# Fitting a helical minibinder to a BlaI/MecI/CopY family regulator

The site on this bacterial BlaI/MecI/CopY family transcriptional regulator mixes hydrophobic helix faces with a polar loop and scattered charges. A binder has to cover the oily surface while leaving polar groups with partners or access to water.

Target sequence: MSTTQMIDKSESQSPMLSRRERQVMDILHRRGVATVAEIITDLPDPPTYSAVRSILRILGEKELIRHKEDGPRYVYFPAEPTEMARDDVLAHVVRTYFAGSPEQAVTALLRMSDTEIDATEIEKLRSTIRRARQSGK

Starting minibinder, 82 residues: SEEEEEEREIEEVREILLRIFEKNEEKIVNDLVYFALFVEVSGIALGLDSEITRRFLRRIAKAIDDEEELRRILREFVELIQ

Predicted complex (target, then binder):
């Protein structure tokens, strides 16, 4: 049995990632989950949106990250997230829902509900959420 | 007054959210996306500090497959917003 097999296993621990790929992985581990826009915000000397998407595709092909479609956006996260990152994934998915449109979030809630709510009550809920979002809550 | 009107609007929204809970408690407990939406919508609409709702969402995620803990978390959240 050659030592080369043991060394090859050790080399799988070495960076097989470009500098940009490692920077993106560090951001995803730190955040737990992120959109492309959030990754760009954290990158030093950020590349183009298209370049970040290419990096994410490569990391996905290497099985280091996963993604989930959430309306018009993808969210990305490490394939083996830390314990804290797993606890925040649900929160991030829900907040991504709200960041896009409070009306979509209210509609999703009401579609899951067996409660009769008239159009006036629906609009009060939607307008209250829009006002709360404008105040930074 | 404007302050009284805003308080009345918030109270009406609270009633809507409590009605949703009363009619859908078991569905909420059994669907984590629904639960998370209920917590986040309620928190924003009723002016809860976002760190409070984030902590509830973390507890929900950790309690996956623990229906009794999920029910306890939901009832604690509802008690908070009443």
């Amino acid at each position: 049995m050659s030592t080369t097999q043991m060394i090859d296993k050790s080399e799988s621990q070495s960076p097989m990632l470009s500098r940009r790929e490692r920077q993106v992985m560090d951001i995803l581990h730190r955040r737990g989950v992120a959109t492309v826009a959030e990754i760009i915000t954290d990158l030093p000397d950020p590349p183009t949106y298209s370049a970040v998407r290419s990096i994410l595709r490569i990391l996905g092909e290497k099985e280091l990250i996963r993604h989930k479609e959430d309306g018009p956006r993808y969210v990305y996260f490490p394939a083996e997230p830390t314990e804290m990152a797993r606890d925040d994934v649900l929160a991030h998915v829900v907040r991504t829902y709200f960041a896009g449109s409070p009306e979509q979030a209210v509609t999703a809630l009401l579609r899951m509900s067996d409660t009769e709510i008239d159009a006036t009550e629906i609009e009060k809920l939607r307008s209250t959420i829009r006002r709360a979002r404008q105040s930074g809550k | 007054s404007e302050e009284e009107e805003e308080e009345r609007e918030i109270e009406e929204v609270r009633e809507i959210l409590l009605r949703i809970f009363e009619k859908n408690e078991e569905k909420i407990v059994n669907d984590l996306v629904y639960f998370a939406l209920f917590v986040e919508v309620s928190g924003i609409a009723l002016g809860l500090d976002s760190e409070i709702t984030r902590r509830f969402l973390r507890r929900i995620a950790k309690a996956i497959d623990d229906e009794e803990e999920l029910r306890r978390i939901l009832r604690e959240f509802v008690e908070l917003i009443q």

All structures and changes in binding described here were computed, not measured. Every replacement was made in the binder, on the best design so far, and each candidate was compared with that design.

## The contact faces of binder helices 1 and 2

The first candidate was Y34V+R54D. Y34 had rested against target L109, M112 and S113, hydrogen-bonding to the serine, while R54 had no steady partner. The pair came out behind in the prediction and was dropped. No reliable pose emerged. Valine may have been too short to fill the tyrosine's place, although the aspartate could also have contributed.

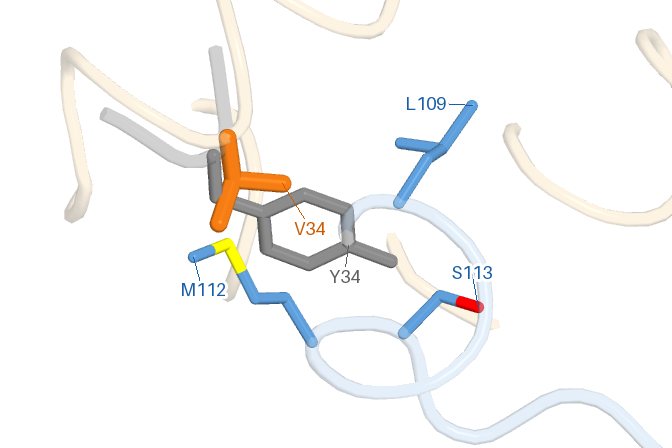
Y34V beside target L109, M112 and S113, with the old side chain gray, the new one orange and target residues blue. Throughout, dashed lines are the polar contacts of just the one model drawn; the description keeps to bonds found in a majority of the models.

I16V+R54K shortened I16, which lay against target I117 and E121, and exchanged the unpartnered R54 for another base. The prediction was about level, so neither was kept. V16 retained both neighbors and K54 found none, as suited conservative changes.

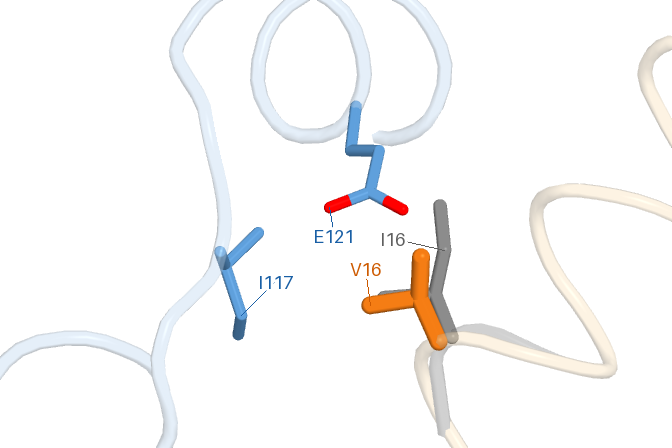
I16V with target I117 and E121.

In V13E+I60E, V13 had nestled against target K124, L125 and T128, whereas I60 only grazed target L90. This candidate came out far behind in the prediction, without a dependable pose. Charge on hydrophobic surfaces was a plausible cause, whether at the interface or within the binder's fold.

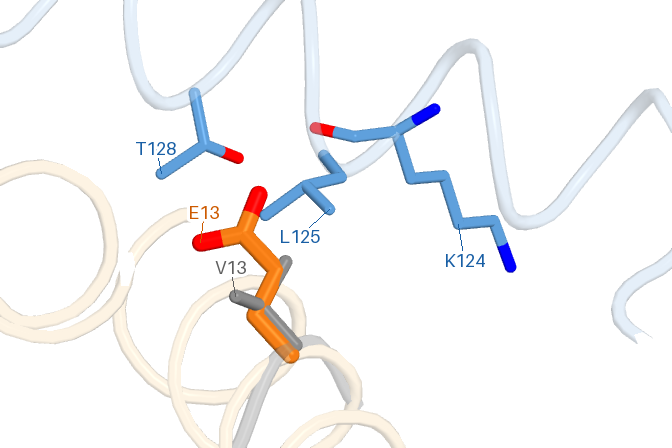
V13E laid onto the earlier design's pose, with target K124, L125 and T128.

## The target's loop and the surfaces around it

K23E+E40I replaced a lysine that brushed target T115 and a glutamate lying on target V94 and F98. The prediction put it ahead, and it became the best design so far. In a shifted pose, E23 hydrogen-bonded to T115, I40 met target V93 and F98, and binder E6 gained a salt bridge to target R131. Both the new hydrogen bond and the removal of charge from an oily patch could have helped.

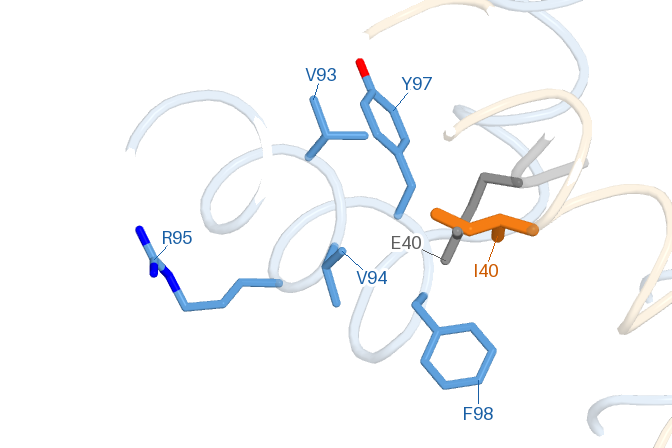
E40I among target V93, V94, R95, Y97 and F98.

Next came E23V+I44L, altering the hydrogen-bond partner of target T115 and an isoleucine seated on target F98 and I129. It fell far behind in the prediction. V23 touched target D114 and T115 without that bond, L44 kept the same neighbors, and the binder's E6 salt bridge disappeared. Lost polar pairing may have mattered, as may leucine's different shape.

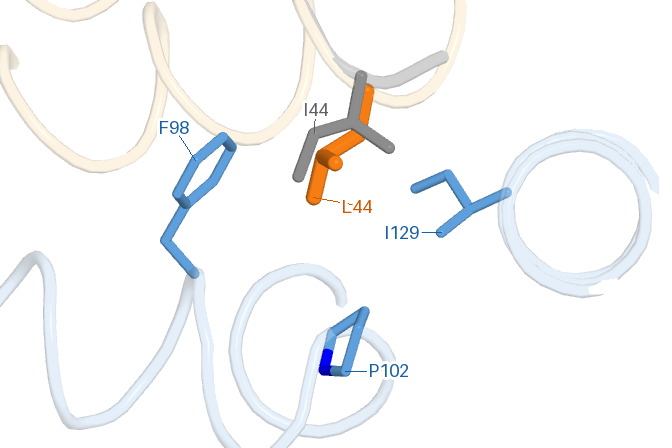
I44L with target F98, P102 and I129, the old binder laid onto the new pose.

L32F enlarged a residue that scarcely reached target L90. The candidate came out roughly even in the prediction and was not retained. F32 met target V89, and binder helix 3 gained contacts with target R86 and L90, perhaps offset by the loss of the E6 salt bridge.

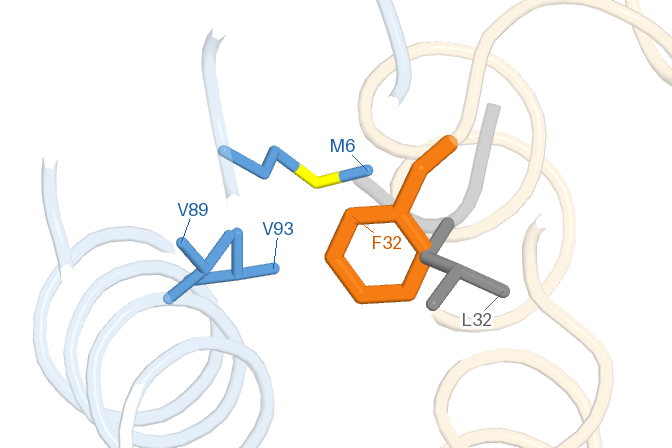
L32F near target M6, V89 and V93.

E9S removed a glutamate that formed a salt bridge with target R131. Predicted binding hardly moved, and E9 stayed. The serine only skimmed target T128 and R131, and the E6 bridge went too, suggesting that these charge pairs contributed little.

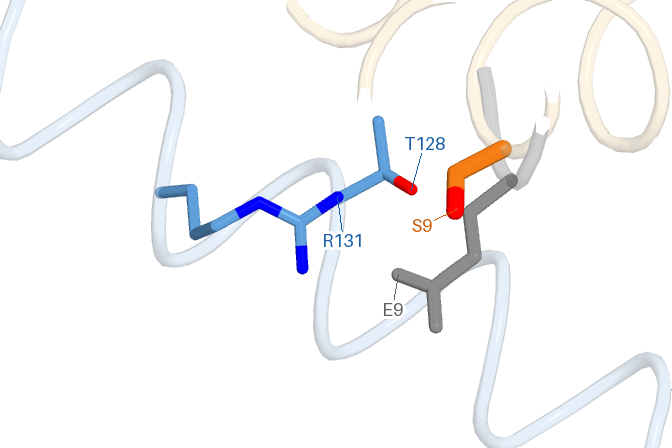
E9S with target T128 and R131.

E23K restored the original lysine in place of the glutamate bonded to target T115. This came out behind in the prediction. K23 still touched T115 but made no hydrogen bond. As a lone replacement, it showed that E23 was favored over lysine here, probably because it could accept a bond from the threonine.

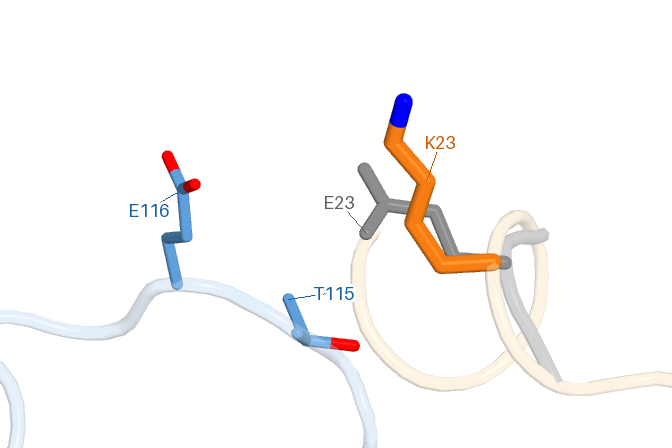
E23K beside target T115 and E116.

## The surfaces near target L109, L125 and F98

I16K+F38L changed the isoleucine against target E121 and the phenylalanine on target L109. The prediction placed it far behind, with no trustworthy pose. Lysine might have paired with E121, but any such benefit seemed outweighed by lost hydrophobic packing at one or both positions.

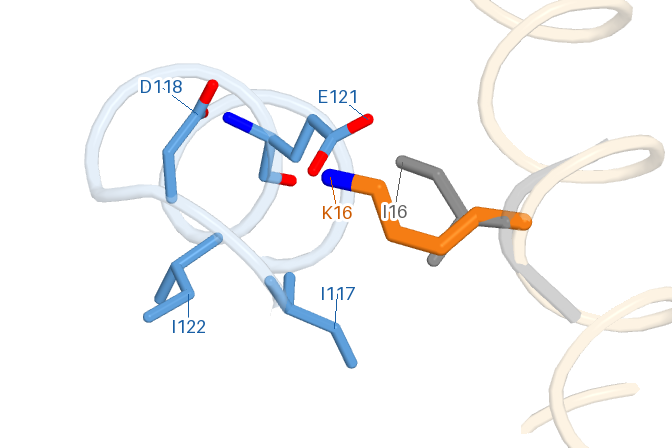
I16K laid onto the earlier design's pose, with target I117, D118, E121 and I122.

R54H replaced an arginine that, in the current pose, leaned on target F98. It finished about level in the prediction and was set aside. H54 had no lasting partner, so the arginine's contact had apparently been worth little.

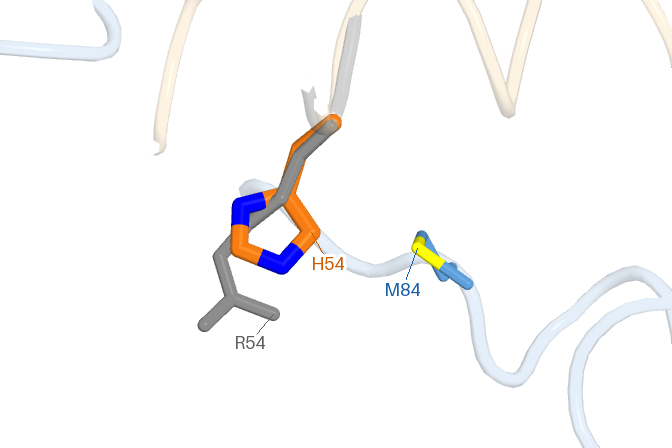
R54H with target M84, the old binder laid onto the new pose.

V13E+Y34M revisited the valine on target K124, L125 and T128 and the tyrosine on target L109, M112 and S113. The pair came out far behind in the prediction. M34 kept the tyrosine's neighbors but not its hydrogen bond. E13 bonded to T128, yet lost K124 and put a carboxylate against L125, a likely penalty consistent with the earlier V13E candidate.

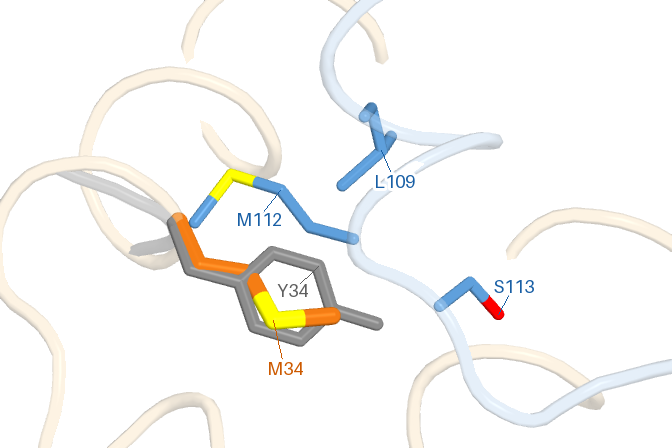
Y34M against target L109, M112 and S113.

Y34M+R54M combined the same tyrosine replacement with a change to the arginine on target F98. This one came out ahead in the prediction, and both methionines were carried forward. M34 covered target L109, M112 and S113, M54 lay across target V94 and F98, and binder L17 and V33 reached target L125 and M112, respectively. Broader hydrophobic coverage probably helped, though neither replacement was tested alone. The tyrosine's hydrogen bond appeared dispensable, which pointed to V13E as the previous candidate's liability.

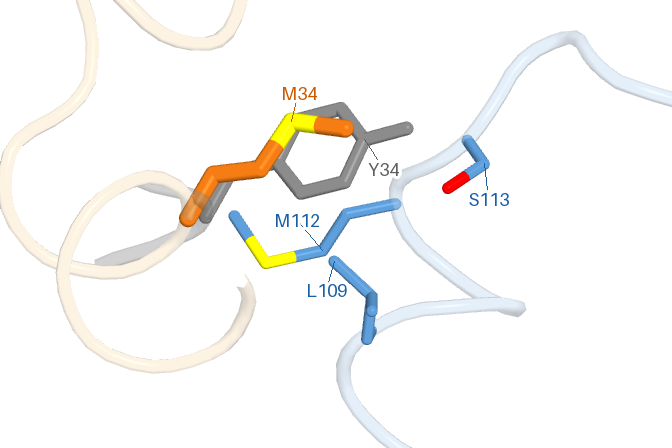
Y34M with target L109, M112 and S113.

L17K+I20E put charges where L17 touched target L125 and I20 touched target T115 and I117. In the prediction it trailed by a wide margin, and no convincing pose remained. Either charge may have been too costly to shield from water on this largely nonpolar surface.

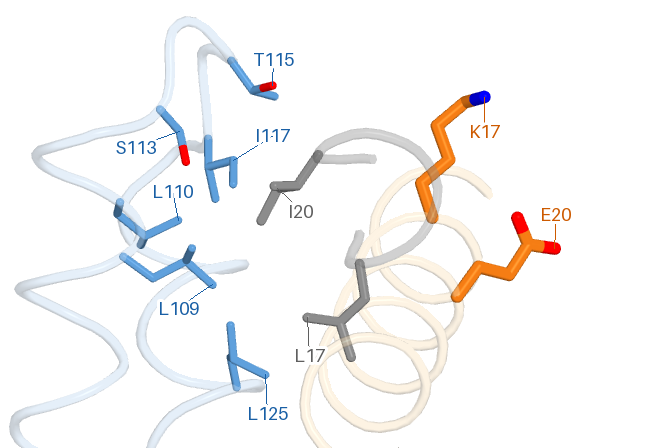
L17K and I20E laid onto the earlier design's pose, with target L109, L110, S113, T115, I117 and L125.

## The edge near target R86 and the neighboring helix faces

I64E changed a binder loop residue resting on target R86. It came out ahead in the prediction and joined the best design so far. E64 kept that contact and added a hydrogen bond to R86 through its backbone. An acid may have suited the arginine's surroundings, although no salt bridge was seen.

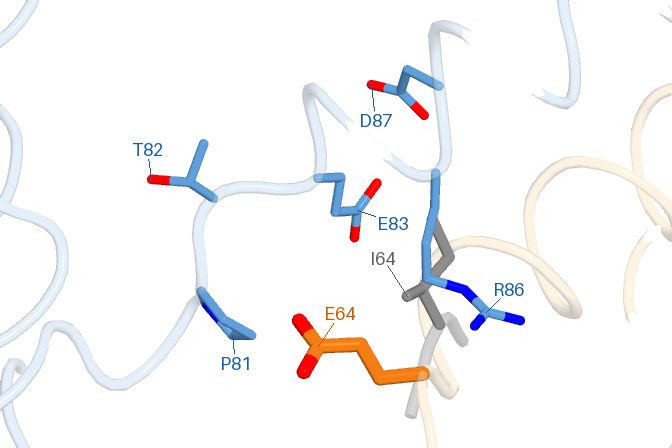
I64E near target P81, T82, E83, R86 and D87.

I16M+M34A altered the isoleucine on target E121 and the methionine spanning target L109, M112 and S113. The prediction left it behind. M16 extended to target I117 and L125, while binder L17 lost L125 and A34 retained only M112. The small alanine probably left a gap, echoing Y34V, though neither had been tried alone.

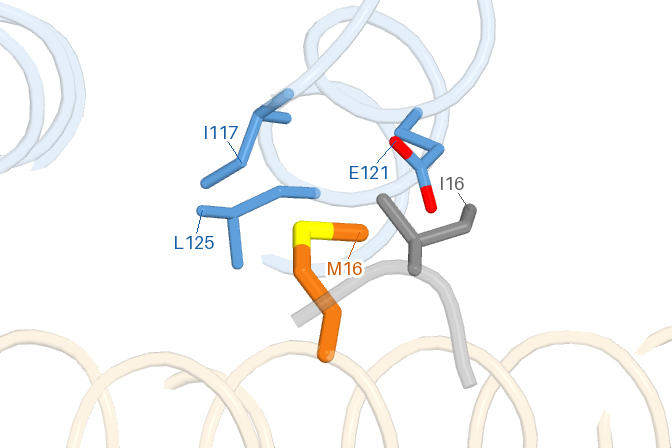
I16M with target I117, E121 and L125.

L17H+A61Y replaced the leucine on target L125 and an alanine just within reach of target R86, D87 and L90. It came out far behind in the prediction and was discarded. The binder moved, with H17 hydrogen-bonding to target Y97 and Y61 grazing target I117. A polar ring at 17 or added bulk at 61 may have disrupted the earlier seating.

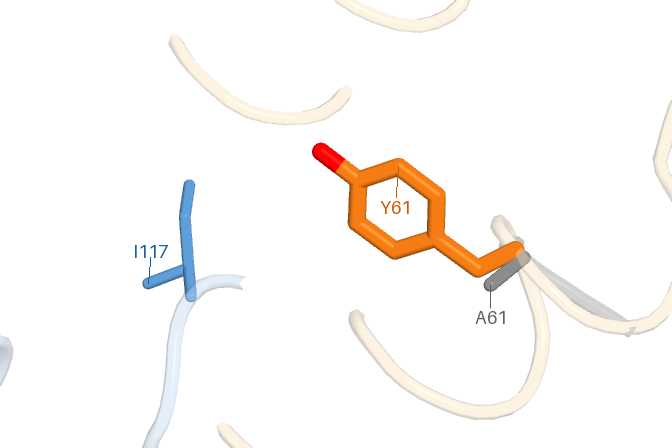
A61Y with target I117, the old binder laid onto the new pose.

## What the target wants from a binder

The best design overall carried K23E+Y34M+E40I+R54M+I64E. It came out far ahead of the start in the prediction, with a confidently modelled interface.

Its sequence: SEEEEEEREIEEVREILLRIFEENEEKIVNDLVMFALFVIVSGIALGLDSEITMRFLRRIAKAEDDEEELRRILREFVELIQ

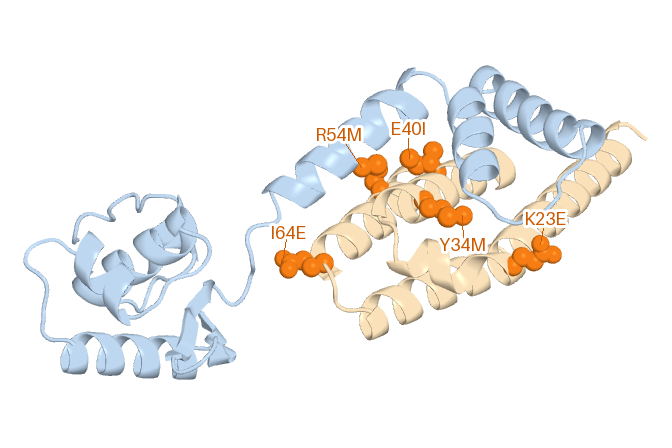
The whole final complex, with the target pale blue, the binder pale orange and side chains that differ from the start as orange spheres.

The predictions favored a continuous hydrophobic face. On binder helix 1, V13, I16, L17 and I20 covered the stretch around target I117 and L125. On helix 2, M34, L37, F38 and V41 gathered around target L109, with position 34 apparently needing a large side chain but no hydroxyl. Binder I40, I44 and M54 covered the patch around target V94 and F98.

At the margins, the predictions favored glutamate at binder 23, beside target T115, and at 64, beside target R86. Binder R19, N24 and K27 supplied further polar contacts along the target's loop, although they were never varied. Salt bridges to target R131 seemed optional.

The predictions argued most clearly against glutamate at binder 13 and lysine at 23. With less certainty, because the replacements came in pairs, they also disfavored charged or polar side chains at 16, 17 and 20 and small ones at 34.